# Fitting a nanobody to a Rhizobium toxin

How does a binder cover greasy side chains when charged ones lie all around them? This site on a toxin from Rhizobium mixes leucine, isoleucine and tyrosine with acidic and basic residues, across a helical surface and a neighbouring strand. Shielding nonpolar groups from water is generally favorable, but covering a charge is costly unless it finds a partner.

The toxin sequence, which may be one domain of the protein, is: MAAYRLTQTADARLSGIYEYSHLTFGEAQADAYLIDLHRIFELLAETPFMGRDCSELGTGLRRILHRRHVAFYRIMPEGVLIVYIIGADQLPEKHLRPDQ

The starting nanobody (VHH) is: QVQLVESGGGLVQPGGSLRLSCAASGFSRWQLLLLSMGWFRQAPGQGLEAVAAISLGLGSTYYADSVKGRFTISRDNSKNTLYLQMNSLRAEDTAVYYCAADRGGISPRAEEYDYWGQGTLVTVSS

Every structure and binding outcome here is a computational prediction, not a measurement. Residues are numbered sequentially along each chain, not by an antibody scheme. Each trial makes one swap in the template, the best design so far, within the binding loops CDR1, CDR2 or CDR3.

## The charged contacts

What happens with Glu112Tyr? This CDR3 glutamate rests against the toxin's Arg5, hydrogen-bonds to it through the backbone, and sits near the like charge of the toxin's Glu78.

Predicted binding is greatly reduced, and the starting design remains the template. The variant cannot be placed reliably on the toxin, so there are no new contacts to explain the loss.

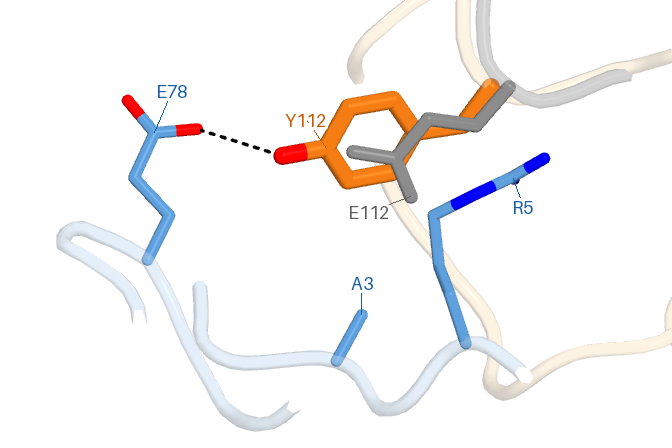
Glu112Tyr is shown with the old side chain in gray, the new one in orange, and the toxin's Ala3, Arg5 and Glu78 in blue. Throughout, dashed lines are the polar contacts of just the one model drawn; the discussion ignores those that don't recur across predictions.

Arg29 in CDR1 lies against the toxin's Glu27 and forms salt bridges with it and Asp31. What does Arg29Gln do?

The swap is predicted to impair binding severely and is dropped. No dependable pose emerges. Glutamine is shorter and neutral, so it probably cannot stand in for a positive charge shared between two carboxylates.

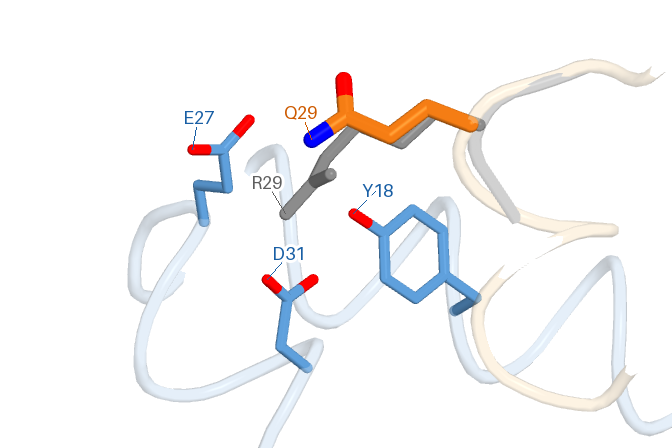
The Arg29Gln variant is laid onto the earlier design's pose, beside the toxin's Tyr18, Glu27 and Asp31.

How does Asp102Tyr fare, where the CDR3 aspartate makes a salt bridge with the toxin's Arg5?

It is predicted to improve binding, and Tyr102 enters the template. The tyrosine only grazes the toxin's Ala3, Tyr4 and Arg5. Meanwhile the binder's Glu112 trades its packing against Arg5 for a salt bridge, and the toxin's Glu42 hydrogen-bonds to the backbone of the binder's Ile106 instead of to Ser60. The gain may owe more to this rearrangement than to the ring's own contacts.

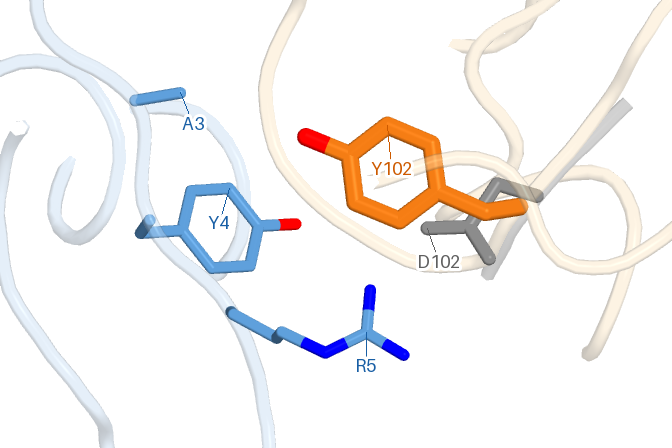
Asp102Tyr appears with the toxin's Ala3, Tyr4 and Arg5.

What about Arg103Tyr next door, where the arginine both leans on the toxin's Asp11 and pairs with its charge?

This variant is predicted to bind far worse, so Arg103 stays. Tyrosine still touches Asp11 but cannot form the salt bridge, which is the likely cost. The hydrogen bonds from the binder's Ser55 and Ile106 to the toxin's His38 and Glu42 also disappear, and new contacts by the binder's Leu33 and Tyr102 do not appear to compensate.

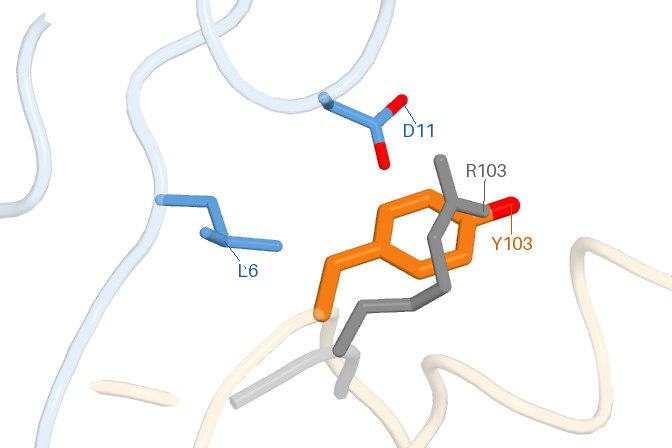
Arg103Tyr is drawn beside the toxin's Leu6 and Asp11.

## Along the strand and the neighbouring helix

Gly104 in CDR3 just brushes the toxin's Tyr4 and His38. What follows from Gly104Ala?

The swap is computed to be strongly unfavorable and is discarded. With no trustworthy pose, the cause is uncertain. The loop may need a backbone shape that glycine adopts most easily, or may lack room for a side chain.

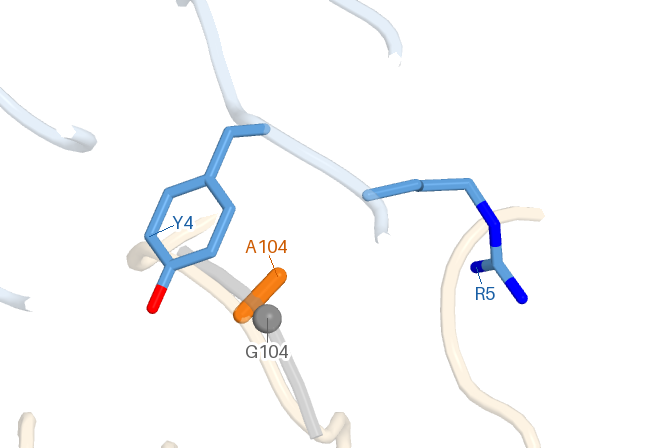
Gly104Ala is shown near the toxin's Tyr4 and Arg5.

What does Gly57Met do in CDR2, where the glycine makes only glancing contact with the toxin's Ile35?

Predicted binding is essentially unchanged, and the template keeps glycine. Methionine does settle against Ile35, but the cost of ordering a long, flexible side chain may offset that contact.

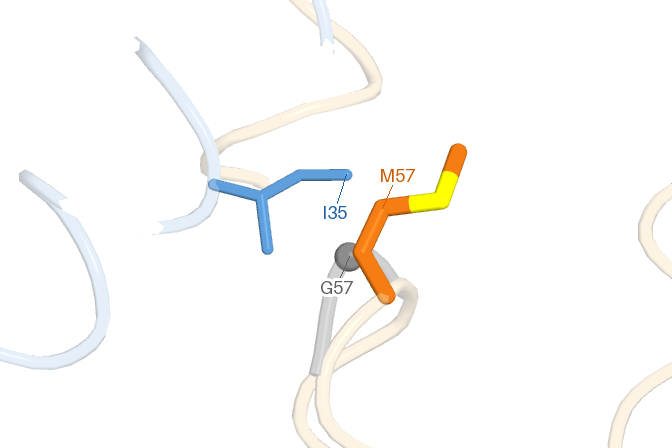
Gly57Met is pictured with the toxin's Ile35.

How does Glu112Tyr fare in the template that carries Tyr102? Here the binder's glutamate holds the toxin's Arg5 through a salt bridge and a backbone hydrogen bond.

This time predicted binding is improved, and Tyr112 is carried forward. The tyrosine lies against Arg5, although the binder's Asp114 loses its salbridge to that residue and its Arg109 loses hydrogen bonds to the toxin's backbone at Met1 and Glu78. Aromatic rings pair well with arginine's flat, charged end, which may explain the gain. Only Tyr102 distinguishes this trial from the first, so one position can reverse the predicted effect of a swap at another.

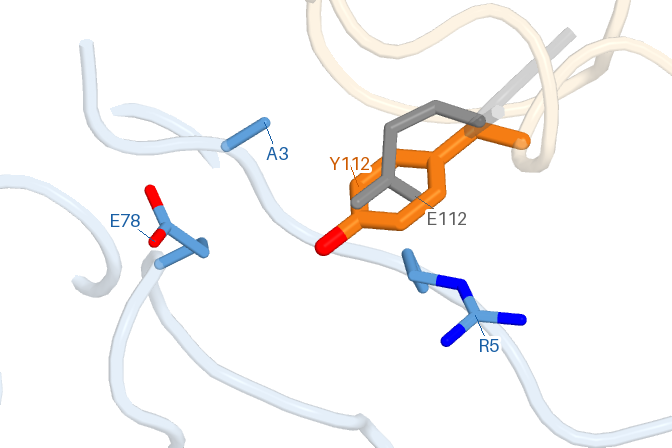
Glu112Tyr appears beside the toxin's Ala3, Arg5 and Glu78.

Ile106 in CDR3 rests on the toxin's Met1. What is the effect of shortening it with Ile106Val?

The variant ranks about level with the template and is not adopted. Valine still reaches Met1, and the binder's Ser60 regains its hydrogen bond to the toxin's Glu42. Isoleucine's extra carbon seems to contribute little.

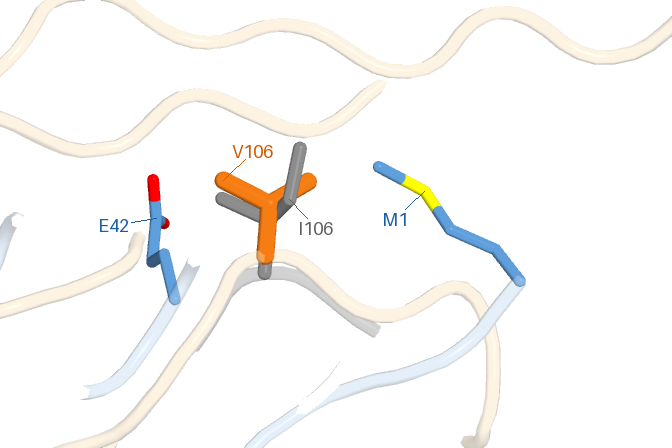
Ile106Val is drawn with the toxin's Met1 and Glu42.

What comes of Ser60His, at a CDR2 serine that only skims the toxin's Glu42?

Predicted binding stays about the same, so serine remains. Histidine forms a hydrogen bond to Glu42, but this may simply replace one that the glutamate makes with water.

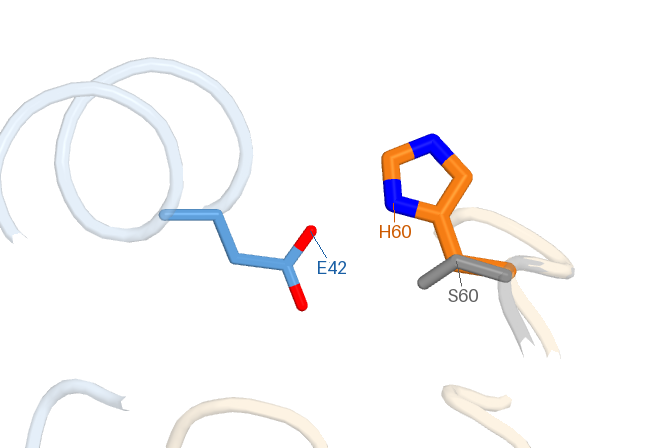
Ser60His is shown next to the toxin's Glu42.

## The helical face and the toxin's N-terminus

Leu33 in CDR1 lies across the toxin's Asp31, Leu34 and Ile35. How does Leu33Val compare?

It is predicted to bind worse, and leucine is retained. Valine keeps the toxin's Leu34 and Ile35 but no longer reaches Asp31, while the binder's Arg103 adds packing against the toxin's Asp11. Leucine's greater length probably covers this stretch of helix better.

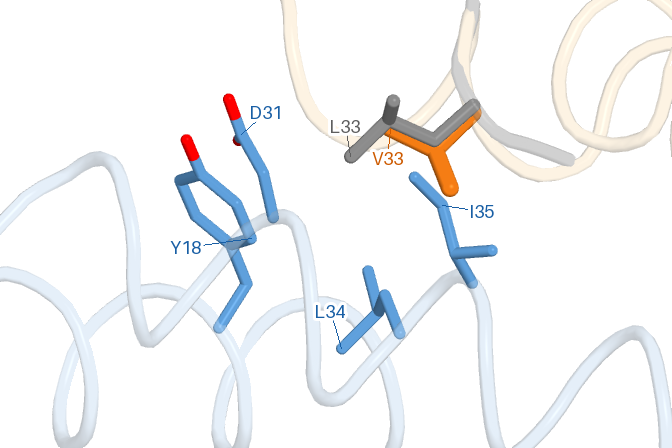
Leu33Val is pictured among the toxin's Tyr18, Asp31, Leu34 and Ile35.

What does Gly104Asn do, placing a polar side chain where the CDR3 glycine lightly touches the toxin's Tyr4 and His38?

Predicted binding is sharply reduced, and the swap is rejected. Asparagine presses against Tyr4, but the binder's Gly105 loses its backbone-to-backbone hydrogen bond with that residue. CDR2 also loses contacts with the toxin's His38 and Glu42, though CDR1 gains some packing. Together with the alanine result, this suggests that a side chain here disturbs how the loop meets the strand.

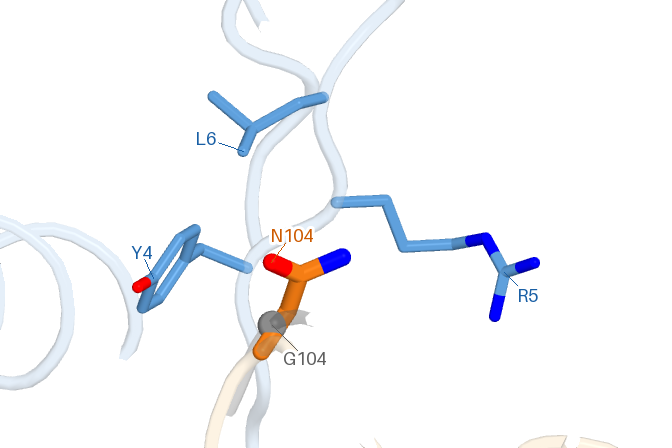
Gly104Asn appears with the toxin's Tyr4, Arg5 and Leu6.

Ser107 in CDR3 has only faint contact with the toxin's Met1 and Ala3. What happens with Ser107Arg?

The swap is computed to be unfavorable and is left out. Arginine lies against both residues, hydrogen-bonds to the toxin's Ala2 backbone and forms a salt bridge with its Glu42. Despite further gains elsewhere, the binder's Ser55, Leu58 and Tyr62 lose their respective contacts with the toxin's His38, Glu42 and Met1. The new interactions seem to come at the expense of CDR2.

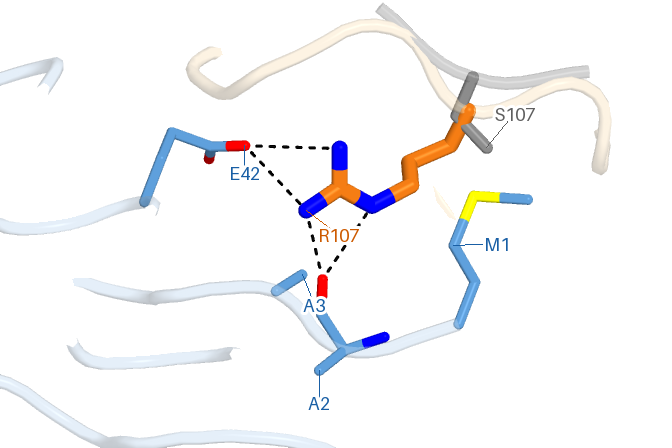
Ser107Arg is shown with the old binder laid onto the new pose, near the toxin's Met1, Ala2, Ala3 and Glu42.

What about Gln31Arg, at a CDR1 position with no lasting contact with the toxin?

The variant ranks worse, so glutamine stays. Arginine scarcely reaches the toxin's Asp11 and Ser15, while the binder's Arg29 gains a hydrogen bond to the toxin's Tyr18 and the Leu34 residues of the two chains meet. These contacts do not explain the decline.

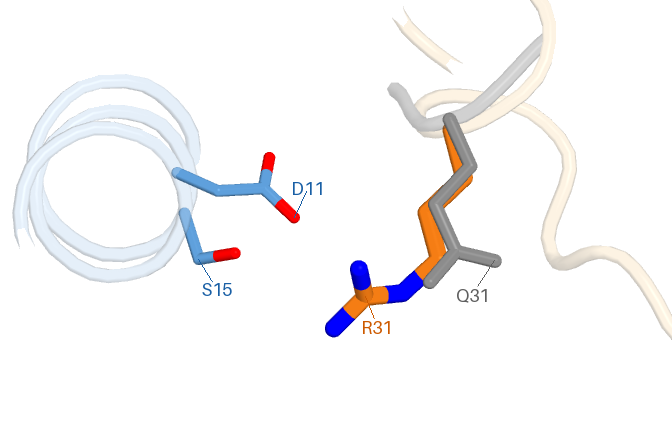
Gln31Arg is drawn near the toxin's Asp11 and Ser15.

The binder's Tyr112 sits against the toxin's Arg5. What results from removing its hydroxyl with Tyr112Phe?

Predicted binding is practically unchanged, and the template keeps tyrosine. Phenylalanine contacts both Arg5 and Ala3 of the toxin, suggesting that the ring matters more than the hydroxyl.

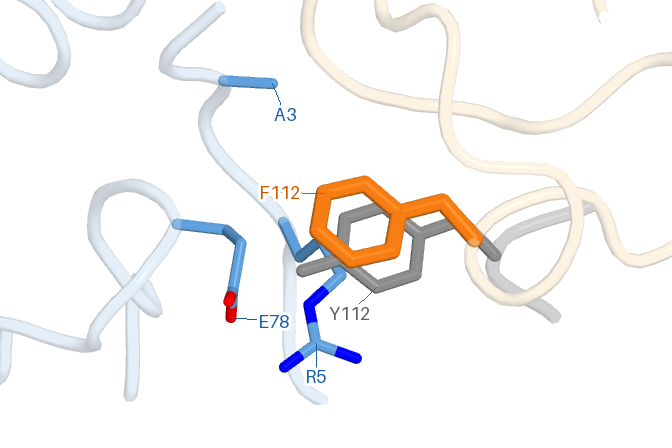
Tyr112Phe is pictured with the toxin's Ala3, Arg5 and Glu78.

How does Tyr62Asn fare, given that this CDR2 tyrosine leans on the toxin's Met1?

The swap is computed to be roughly neutral and is not kept. Asparagine also contacts Met1, so an aromatic ring appears unnecessary here.

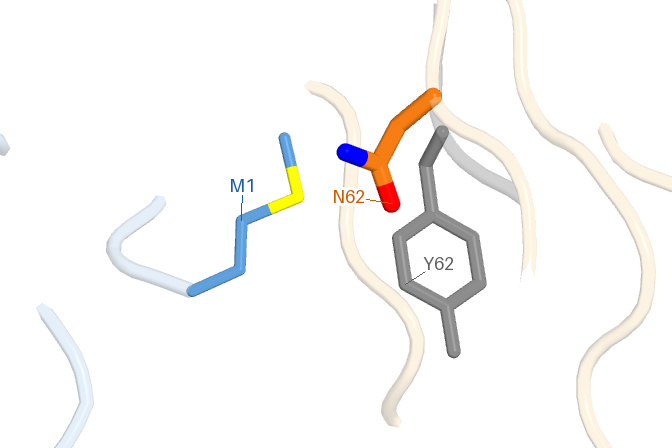
Tyr62Asn appears beside the toxin's Met1.

## Around the toxin's Ile35, His38 and Glu42

The binder's Leu34, in CDR1, touches the toxin's Leu14 and His38. What does Leu34Ile do?

It is predicted to improve binding, and Ile34 joins the template. Isoleucine keeps His38 and meets the toxin's Leu34 in place of Leu14, while the binder's Leu58 loses its packing against the toxin's Glu42. Leucine and isoleucine are the same size, so the gain probably reflects how the relocated branch fits the surface.

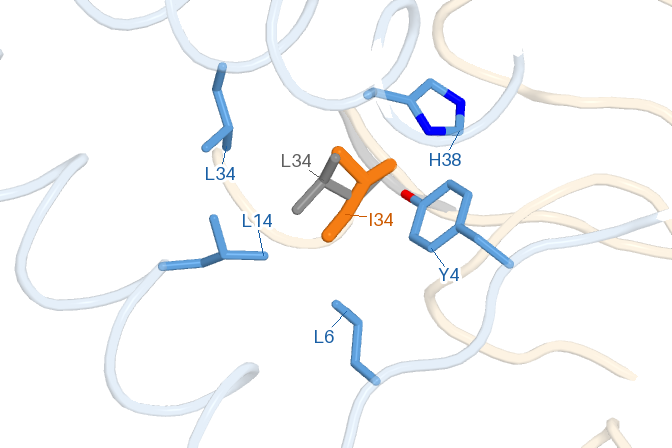
The binder's Leu34Ile is shown among the toxin's Tyr4, Leu6, Leu14, Leu34 and His38.

What follows from Ile106Phe, where the CDR3 isoleucine contacts the toxin's Met1 and its backbone hydrogen-bonds to the toxin's Glu42?

Predicted binding is reduced, and isoleucine remains. Phenylalanine keeps both interactions and adds packing against Glu42, as does the binder's Leu58, while the binder's Arg109 gains a salt bridge with the toxin's Glu78. The contacts offer no clear cause, though a bulky ring might screen Glu42 from water.

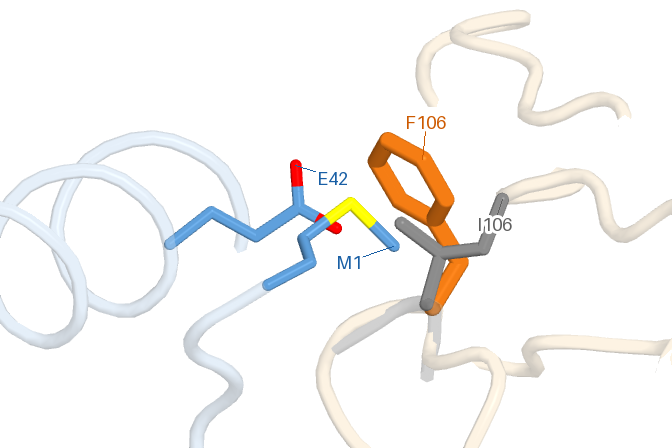
Ile106Phe is drawn beside the toxin's Met1 and Glu42.

Ser60 in CDR2 is only just in touch with the toxin's Glu42. How does Ser60Thr compare?

The two designs rank about the same, leaving the template as it is. Threonine makes equally slight contact, so its added methyl group apparently finds little to do.

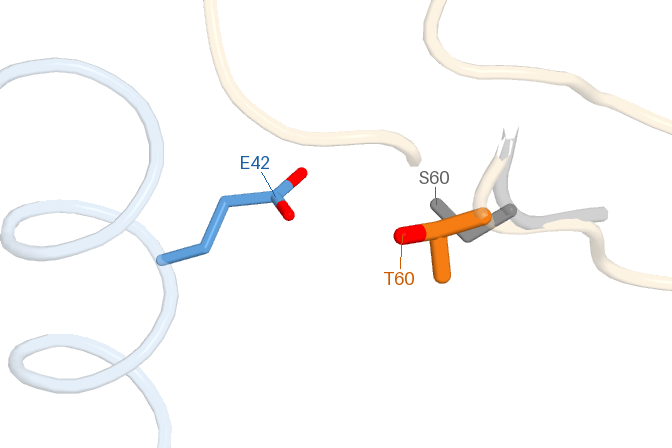
Ser60Thr is pictured next to the toxin's Glu42.

What happens with Gly57Ser, when this CDR2 glycine has no consistent contact with the toxin in the current template?

The variant is predicted to bind better and becomes the template. Serine rests against the toxin's Ile35, and the binder's Leu33 gains contact with the toxin's Tyr18. Methionine reaches Ile35 without benefit in an earlier template, so that contact alone is an unlikely explanation. A small side chain may steady the loop at less cost.

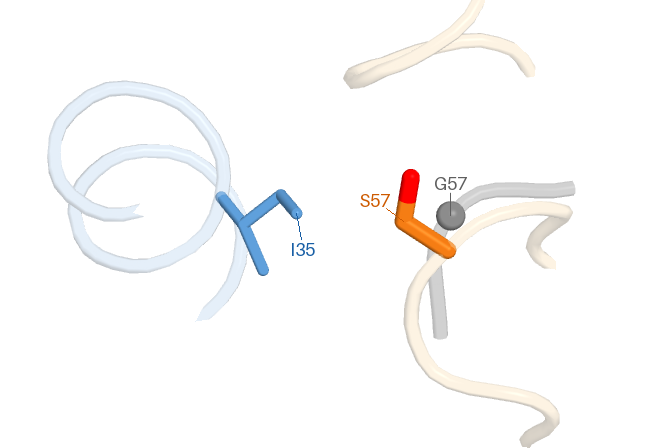
Gly57Ser is shown with the toxin's Ile35.

## The interface as a whole

Which design comes out best? It carries Leu34Ile/Gly57Ser/Asp102Tyr/Glu112Tyr, has a confidently modelled interface, and is predicted to bind far better than the starting nanobody.

Its sequence is: QVQLVESGGGLVQPGGSLRLSCAASGFSRWQLLILSMGWFRQAPGQGLEAVAAISLSLGSTYYADSVKGRFTISRDNSKNTLYLQMNSLRAEDTAVYYCAAYRGGISPRAEYYDYWGQGTLVTVSS

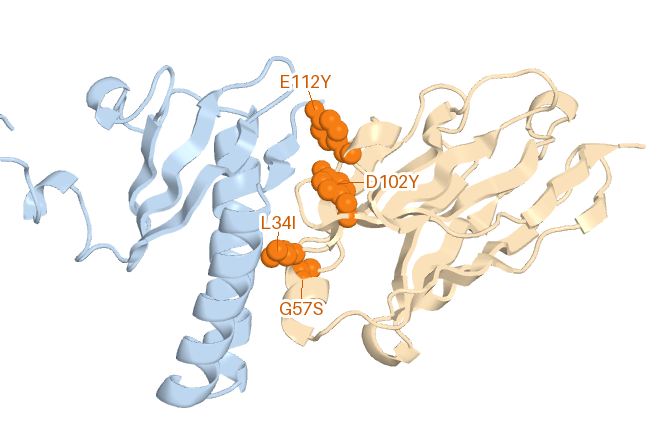
The whole final complex shows the toxin in pale blue and the binder in pale orange, with side chains that differ from the start as orange spheres.

What does this toxin want from a binder? The predictions favor positive charges at its acidic spots, with the binder's Arg29 facing the toxin's Glu27 and Asp31, and Arg103 facing its Asp11. On the helical surface they favor nonpolar cover from CDR1, with leucine over valine at 33 and isoleucine over leucine at 34. The binder's Trp30 spreads across the same surface, though no trial tests it. In CDR2, a small serine is favored at 57, alongside the untested contacts of Ser55 and Leu58.

Along the strand, the predictions favor glycine at binder position 104, beside the backbone hydrogen bond from Gly105 to the toxin's Tyr4. They also favor isoleucine or valine at 106, tyrosine at 102 and, once that tyrosine is present, an aromatic ring at 112 against the toxin's Arg5. Binder positions 60 and 62 tolerate the alternatives tried.

The predictions argue against removing the charge of Arg29 or Arg103, adding a side chain at 104, enlarging 106 to phenylalanine, or placing arginine at binder positions 31 or 107. Several swaps add contacts and still rank worse, so the models favor new contacts that suit the surrounding interface over simply making more of them.